Editing a minibinder against acireductone dioxygenase

The target was a eukaryotic acireductone dioxygenase, with this sequence: MVEAWYIDDSEEDQRKPHRQEPNEPVTLQELLKLGISHWKMDADNYETDPELEKIRKERGYSWMDIVTIHKDKLPNYEEKLKLFFQEHLHLDDEIRYMLDGSGYFDVRNKDDKWIRIFMEKGDMITLPAGIYHRFTMDENNYAKAMRLFIGEPVWTAYNRPADSFEARKKYLQFLEQSA

The starting minibinder, 76 residues long, was: QNYGYSPAAQRFFRRLMQLPLDSSDSKEEQLEQVRRFFESQGDEELYRKFEKDFRENESRFQNIKDFVAYLVKHYP

Modelled complex:
Amino acid sequence: MVEAWYIDDSEEDQRKPHRQEPNEPVTLQELLKLGISHWKMDADNYETDPELEKIRKERGYSWMDIVTIHKDKLPNYEEKLKLFFQEHLHLDDEIRYMLDGSGYFDVRNKDDKWIRIFMEKGDMITLPAGIYHRFTMDENNYAKAMRLFIGEPVWTAYNRPADSFEARKKYLQFLEQSA
Amino acid sequence: QNYGYSPAAQRFFRRLMQLPLDSSDSKEEQLEQVRRFFESQGDEELYRKFEKDFRENESRFQNIKDFVAYLVKHYP
Repeated sequence: MVEAWYIDDSEEDQRKPHRQEPNEPVTLQELLKLGISHWKMDADNYETDPELEKIRKERGYSWMDIVTIHKDKLPNYEEKLKLFFQEHLHLDDEIRYMLDGSGYFDVRNKDDKWIRIFMEKGDMITLPAGIYHRFTMDENNYAKAMRLFIGEPVWTAYNRPADSFEARKKYLQFLEQSA
Repeated sequence: QNYGYSPAAQRFFRRLMQLPLDSSDSKEEQLEQVRRFFESQGDEELYRKFEKDFRENESRFQNIKDFVAYLVKHYP
């Protein structure tokens, strides 16, 4: 089961868990109300996993690649980490499947509070177009993820504030209709 | 932009969308995996055209898989 929690106010290293004391966990049902879907699958068998293929067919994720985030592998590592942690939105869904390692996605809830989602091997997540979010490595500094997209990918990030985009407006309508 | 690929070539591009390339690998390592794919299909000449077209357009595409997706989009 994926773990998620409201983060604390600490300005310590972004790669620390940032759990409140006491911890305030967030359930999968709460994430679903934000438009966030999650699956847990066997990442060691991703190439032939019928569950992954079922999700891809149902959601139309026709494109994929892999990215390995590690200082000795990813070109421009430090610069990309800074970009990943800038609060932003995309105009398309963001779909990631953790094949190895771990990391955090932070997302804004309806009250504009940060929820930290811990992603580890076997976790697949969708973040809806228009949700403000960011990504950080955890203290292990290693993540290998599959990226998925419907057709030709568009990776453009729009740093907050980005409220004028139609994707943002549609997302806010979704939040109002989601009870 | 139209690169002149035949409809028959498009079936290979759809399969390439599923090839597990790691965008963090060197470009040469990724291209070698693509070359092996075309070689396995008996069409190394199509690989040479693909490679040429990709290298001539590198500034437009962040990686090889983005280029493949573009090719698939222009022949659904």

All structures and binding outcomes described here were computed by a model, and none was measured in the laboratory.

The first trial made the edit S24D in a binder loop. Ser24 hydrogen bonded to the backbone of target Thr68 and lay against target Thr68, Lys73 and Leu74. Predicted binding was weaker, and the model could not place the variant reliably. A small, neutral hydroxyl probably suited this spot better than a charged carboxylate. The starting design remained the incumbent, the best design so far and the basis for the next edit.

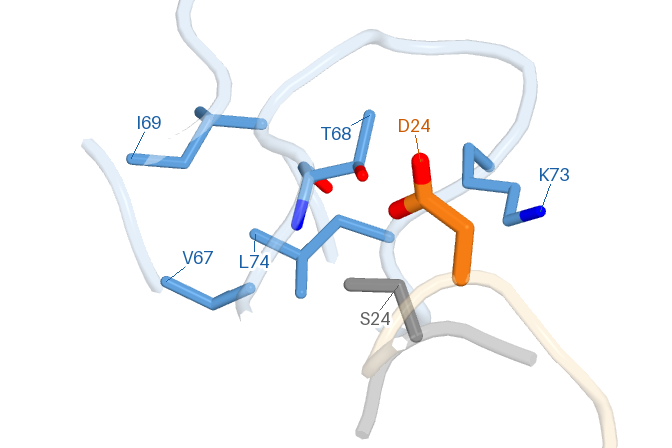
S24D laid onto the earlier pose near target Thr68, Lys73 and Leu74, with the old side chain gray, the new one orange and target residues blue. Each close-up shows one of several predicted models, with close polar atoms joined by dashes; the discussion ignores those that don't recur across predictions.

Trial 2 made L21I in the same loop, where Leu21 formed a backbone-to-backbone hydrogen bond with target Ile66. The edit was predicted to stabilize the complex. Ile21 kept that bond, binder Pro20 gained contact with target Ile66, and binder Lys65 lost a hydrogen bond from its backbone to target Trp63. Side chains branched at the beta carbon favor an extended backbone, so isoleucine may have helped the loop pair with the target's strand. L21I was carried forward.

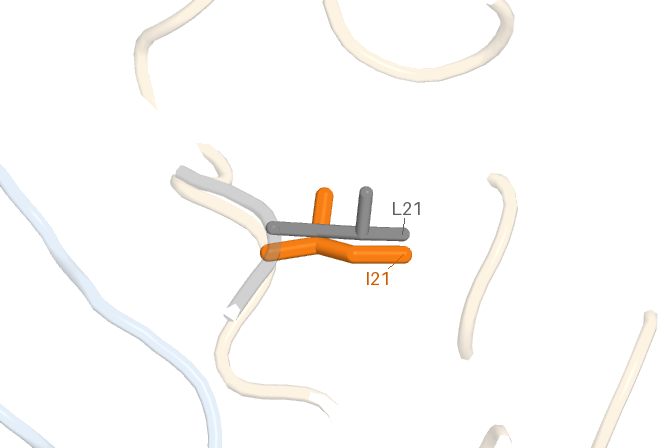
L21I in the binder, with no target residue near enough to be drawn.

In trial 3 the edit was D22L. Asp22, in the binder loop, rested against target Ile66 and hydrogen bonded to target Thr68. The variant came out far behind the incumbent in the prediction and was dropped. It had no dependable bound structure. Leucine resembles aspartate in shape but has no side-chain oxygens, so losing the bond to Thr68 was a likely cause.

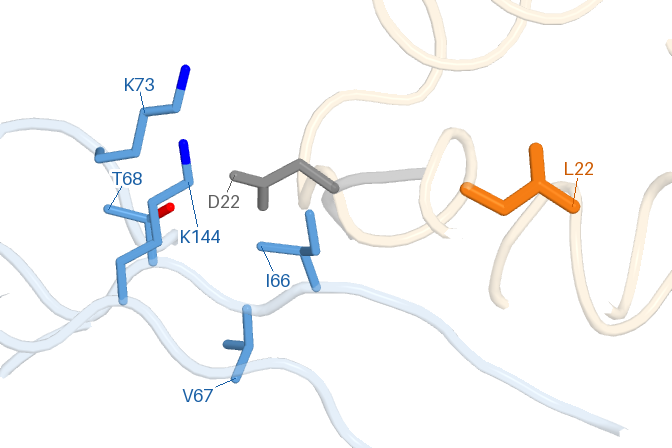
D22L superimposed on the earlier pose, near target Ile66, Thr68, Lys73 and Lys144.

Trial 4 moved to the binder's fourth helix with K65I. Lys65 lay along target Trp63 and hydrogen bonded to the backbone of target Met64. The edit was expected to reduce affinity greatly, and the incumbent stood. The variant's position on the target was uncertain. Lysine can lay its hydrocarbon stem on an aromatic ring while its amine reaches a backbone carbonyl, and the shorter, wholly nonpolar isoleucine presumably could not do both jobs.

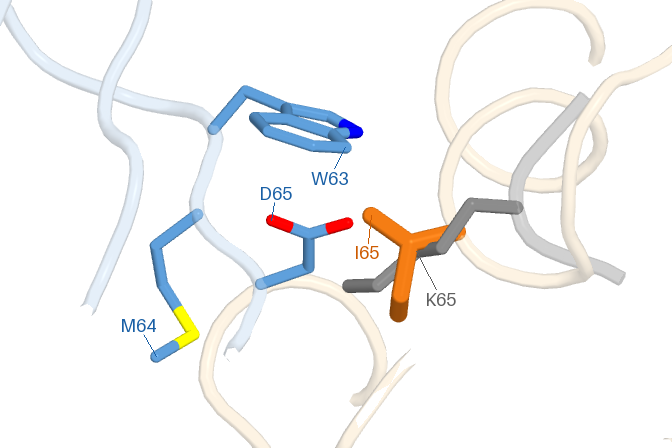
K65I beside target Trp63, Met64 and Asp65.

Trial 5 tested M17T in the binder's first helix, where Met17 touched target Trp63 and shared a backbone hydrogen bond with target Met64. Predicted binding was about the same, so methionine stayed. Thr17 preserved both interactions and added a hydrogen bond to the backbone of target Ser62. Elsewhere, binder Lys65 gained contact with target Asp65, while binder Ala69 lost contact with target Glu152. The backbone bond needed no particular side chain, which may explain the tolerance.

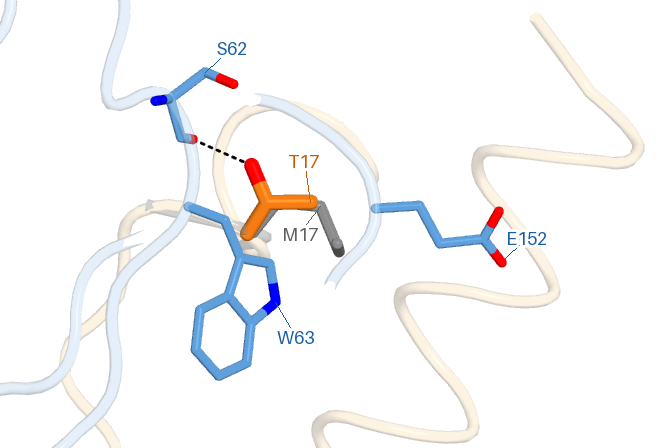
M17T with target Ser62, Trp63 and Glu152.

Trial 6 returned to the fourth helix with K65E, replacing the binder lysine that met the ring of target Trp63 and the backbone of target Met64. By the model, this variant was far less likely to bind, and it was set aside. No credible binding arrangement emerged. Charged glutamate, like isoleucine, has no side-chain donor for a backbone carbonyl, and it may also have been repelled by nearby target Asp65.

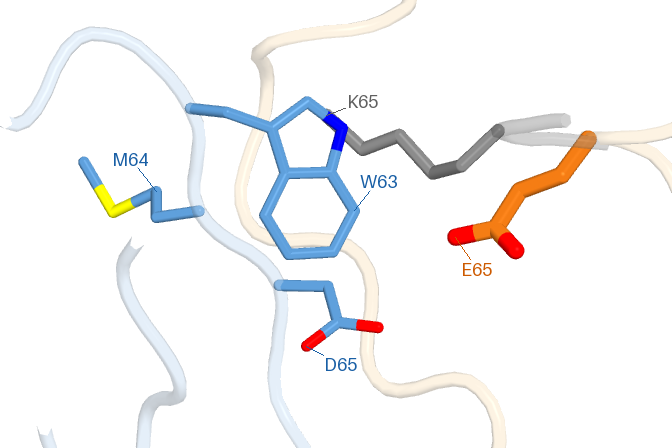
K65E beside target Trp63, Met64 and Asp65.

The edit in trial 7 was D25T, at a binder loop aspartate that formed a salt bridge with target Lys73. It was predicted to destabilize the complex severely and was not kept. The modelled complex was too uncertain to show new contacts. Threonine is polar but uncharged, which suggested that the negative charge facing the target's lysine was what mattered.

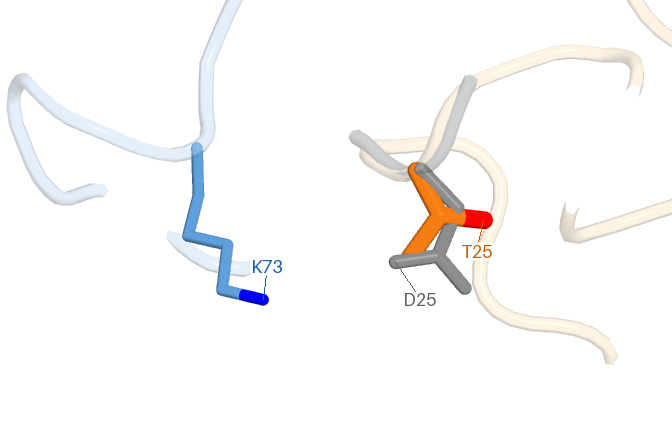
D25T and target Lys73.

Trial 8 made K73Q at the binder's own Lys73, a residue of the fourth helix that formed a salt bridge with target Glu152. The variant came out about level in the prediction, leaving the incumbent in place. Gln73 only grazed Glu152. New hydrogen bonds joined binder Gln18 and Asp22 to the backbones of target Ser62 and Thr68, respectively, and the backbone of binder Lys65 to target Trp63. Binder Met17 lost its backbone bond to target Met64. The salt bridge apparently contributed little, or these shifts made up for it.

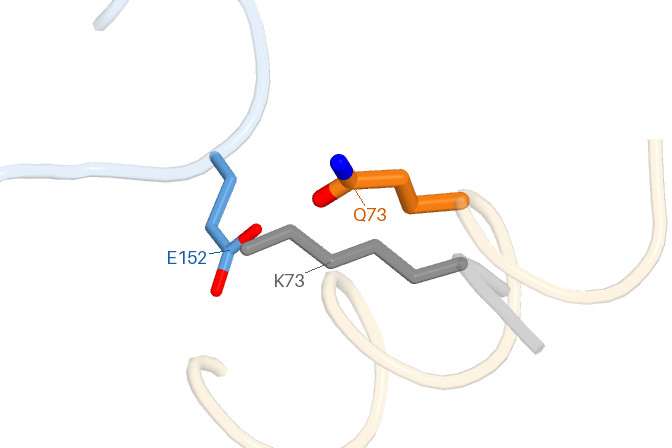
The binder edit K73Q next to target Glu152.

Trial 9 introduced S24W in the binder loop. In the incumbent, Ser24 bonded to the backbone of target Thr68 and touched both that residue and target Lys73. Predicted binding was much weaker, and serine was retained. The model found no convincing way to seat the variant. Tryptophan removed the hydroxyl, and its large ring system may also have been hard to fit so close to the target's backbone.

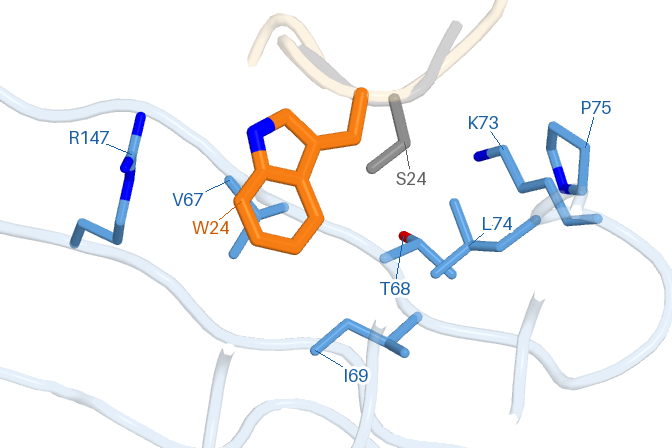
S24W among target Thr68, Ile69, Lys73, Leu74 and Pro75.

In trial 10, K73E reversed the charge of the lysine in the binder's fourth helix that paired with target Glu152. Expected affinity was essentially unchanged, and the edit was not adopted. Glu73 still lay against Glu152. Binder Pro20 gained contact with target Met64, binder Asp22 bonded to the backbone of target Thr68, and the backbone of binder Lys65 bonded to target Trp63. With both removal and reversal of the charge tolerated, this salt bridge seemed dispensable.

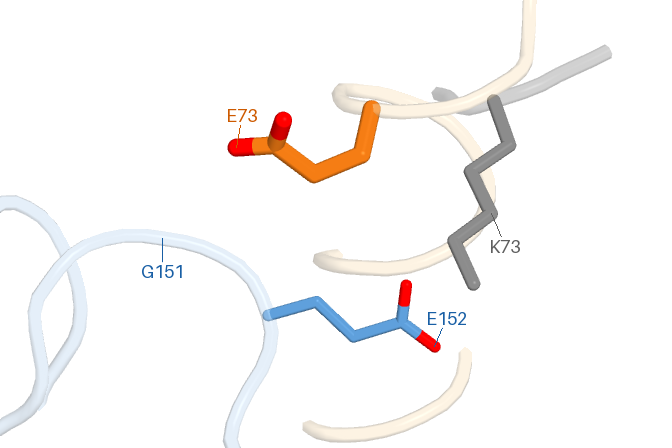
The binder edit K73E next to target Gly151 and Glu152.

Trial 11 made D22V at the binder loop aspartate that touched target Ile66 and hydrogen bonded to target Thr68. The model rated the variant much less likely to bind, so the incumbent held. Its placement was unreliable. Valine and leucine differ in size and branching yet fared alike, which pointed to the loss of the polar carboxylate as their shared problem.

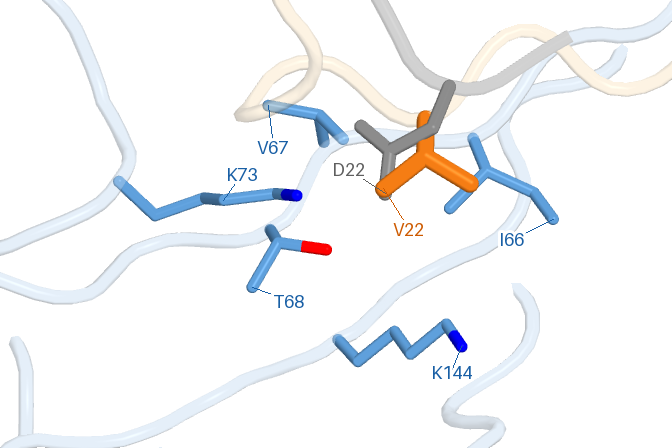
D22V superimposed on the earlier pose, near target Ile66, Thr68, Lys73 and Lys144.

Trial 12 tested S23N in the binder loop. Ser23 hydrogen bonded to the backbone of target Ile66 through both its own backbone and its side chain. The edit was expected to enhance affinity greatly. Asn23 kept the bond between backbones, while its side chain now lay against target Asp65 and hydrogen bonded to it. Binder Met17 gained contact with target Gly151, binder Lys65 met target Asp65, and binder Ala69 shifted from target Glu152 to Trp63. A larger side chain reaching Asp65 may have seated the binder better along the strand. This variant became the incumbent.

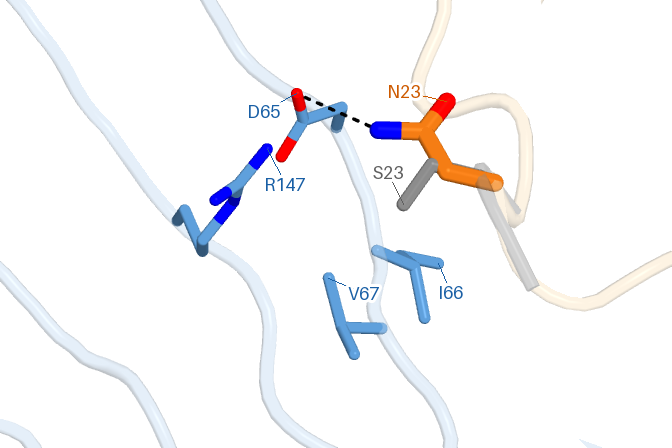
S23N with target Asp65, Ile66, Val67 and Arg147.

Trial 13 edited the same position with N23V, replacing the asparagine that touched and bonded to target Asp65 and paired with the backbone of target Ile66. The variant came out ahead in the prediction. Val23 kept the Asp65 contact and the backbone pairing without the side-chain hydrogen bond, so that bond was evidently not essential. Both asparagine and valine may have filled the space better than serine, with valine's beta branching further favoring an extended loop. Val23 was carried forward alongside Ile21.

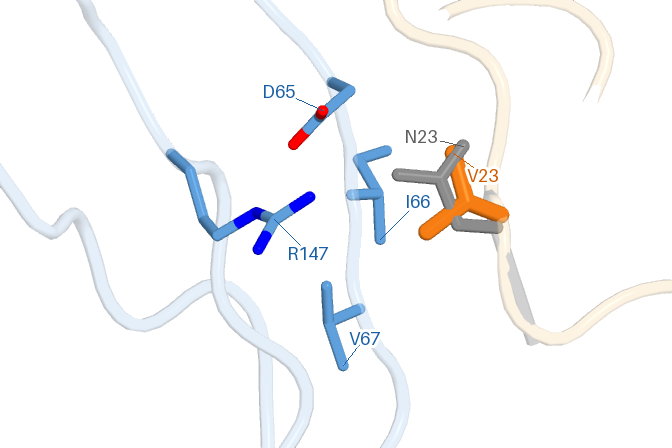
N23V with target Asp65, Ile66, Val67 and Arg147.

In trial 14, I21V shortened the binder loop residue whose backbone paired with target Ile66. The edit was predicted to leave the complex about as stable as before, and isoleucine stayed. Val21 maintained the pairing, although binder Gln18 lost contact with target Ser62. The result fitted the idea that beta branching, which valine and isoleucine share and leucine lacks, counted for more here than size.

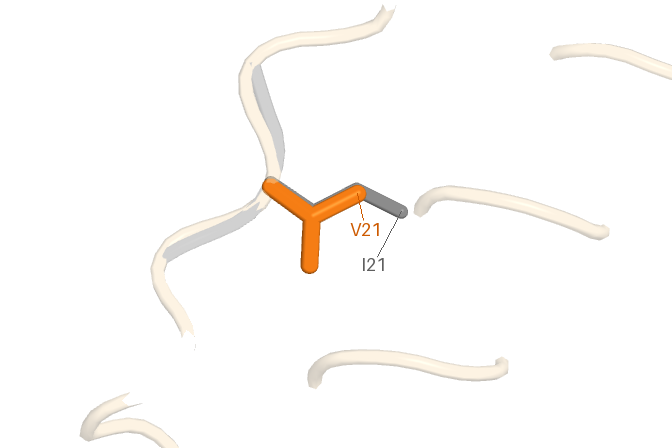
I21V in the binder, with no target residue within drawing distance.

Trial 15 applied K73Q to the updated incumbent, in which Lys73 of the binder's fourth helix made only glancing contact with target Glu152. By the model, the variant was about as likely to bind, and it was not taken up. Gln73 settled more fully against Glu152. As before, this position appeared to lie outside the part of the interface that decided the outcome.

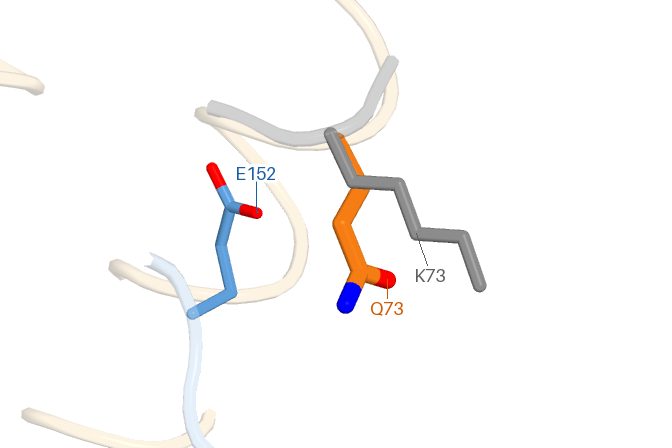
The binder edit K73Q, shown with target Glu152.

Trial 16 made S24A, removing the hydroxyl from the binder loop serine that bonded to the backbone of target Thr68 and sat against target Thr68 and Lys73. The variant fell far behind in the prediction and was discarded. The model could not settle on how it bound. Alanine is smaller than serine, so crowding was an unlikely explanation, and the hydroxyl's hydrogen bond was probably what all the replacements here had failed to reproduce.

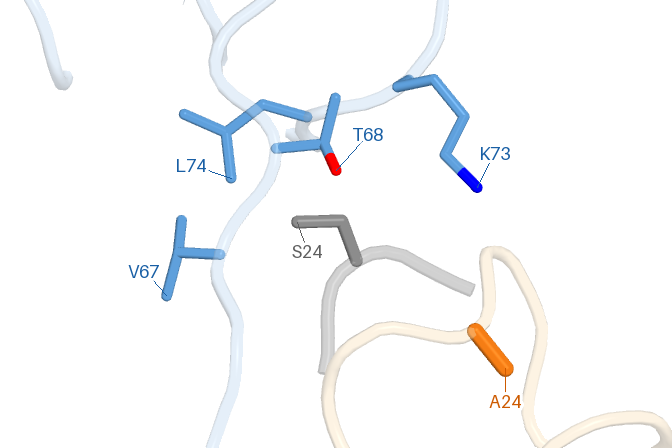
S24A superimposed on the earlier pose, near target Val67, Thr68, Lys73 and Leu74.

The edit in trial 17 was L19F, at a binder loop leucine that just brushed target Met64. Predicted binding was weaker, and the incumbent was unchanged. Phe19 had similarly marginal contact with Met64, while neighboring binder Pro20 lost contact with target Tyr46. The bulkier ring may have disturbed the loop, though its own contacts did not explain the result.

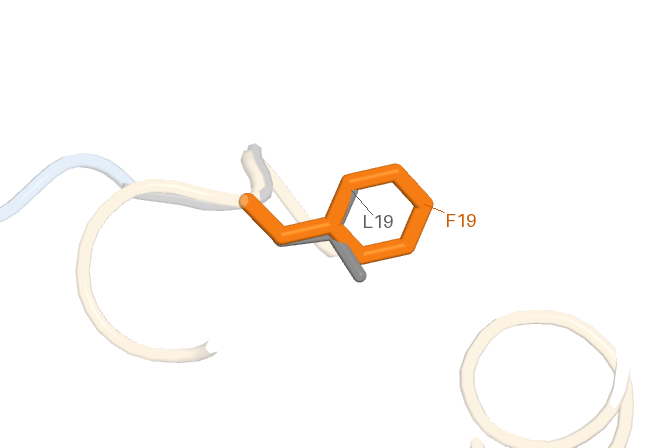
L19F in the binder, with no target residue close enough to appear.

Trial 18 tested K65W in the fourth helix. Binder Lys65 by now touched target Trp63 and Asp65 and still bonded to the backbone of target Met64. The edit was predicted to destabilize the complex greatly, so lysine was retained. No trustworthy bound structure was obtained. An aromatic ring apparently replaced lysine's flexible stem and charged tip no better than a branched hydrocarbon or an acid had.

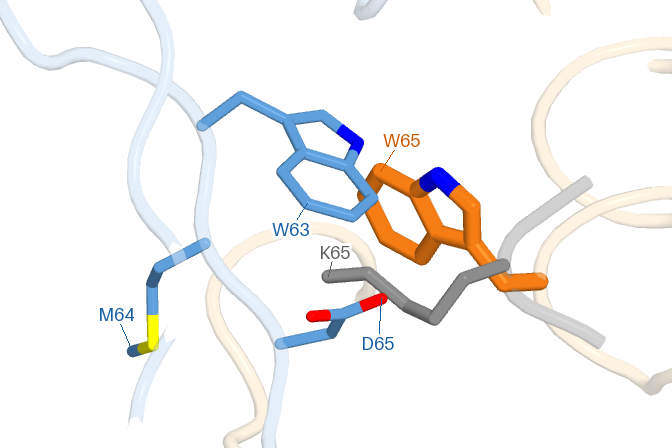
K65W beside target Trp63, Met64 and Asp65.

The best design overall came from trial 13. It differed from the start by L21I and S23V, the latter reached by way of asparagine. Its predicted binding was far stronger than that of the starting design, and its interface was modelled with confidence.

Its sequence was: QNYGYSPAAQRFFRRLMQLPIDVSDSKEEQLEQVRRFFESQGDEELYRKFEKDFRENESRFQNIKDFVAYLVKHYP

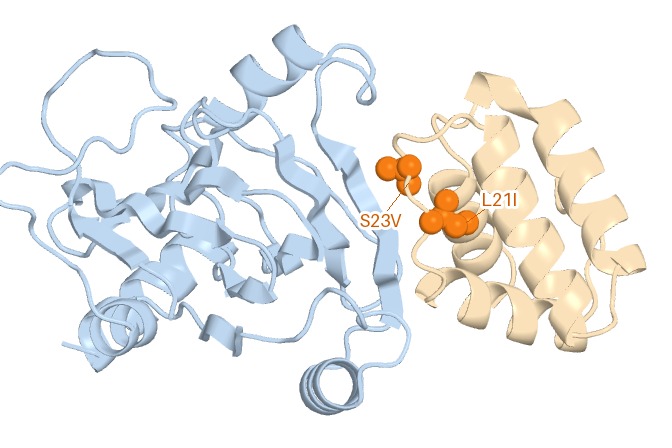
The whole final complex, with the target pale blue, the binder pale orange and the side chains changed by L21I and S23V as orange spheres.

The predictions favored a binder whose loop ran along the target strand from Ser62 to Thr68, with the backbones of binder positions 21 and 23 bonded to target Ile66. Isoleucine or valine suited position 21. At position 23, against target Asp65, valine did best and asparagine also far outdid serine. Around this pairing, the model favored keeping specific polar side chains on the binder: Asp22 for target Thr68, Ser24 for the backbone of that same threonine, Asp25 for target Lys73, and Lys65 for target Trp63, Asp65 and the backbone of Met64.

Binder Gln18 bonded to target Arg56, binder Pro20 met target Tyr46 and Ile66, and binder Ala69 met target Trp63, but none was edited, so their importance was untested. Binder position 17 accepted threonine, and position 73 accepted a positive, neutral or negative side chain. The changes to avoid in the binder, according to the predictions, were a hydrophobic residue at 22, loss of the serine hydroxyl at 24, loss of the charge at 25, replacement of the lysine at 65, and phenylalanine at 19.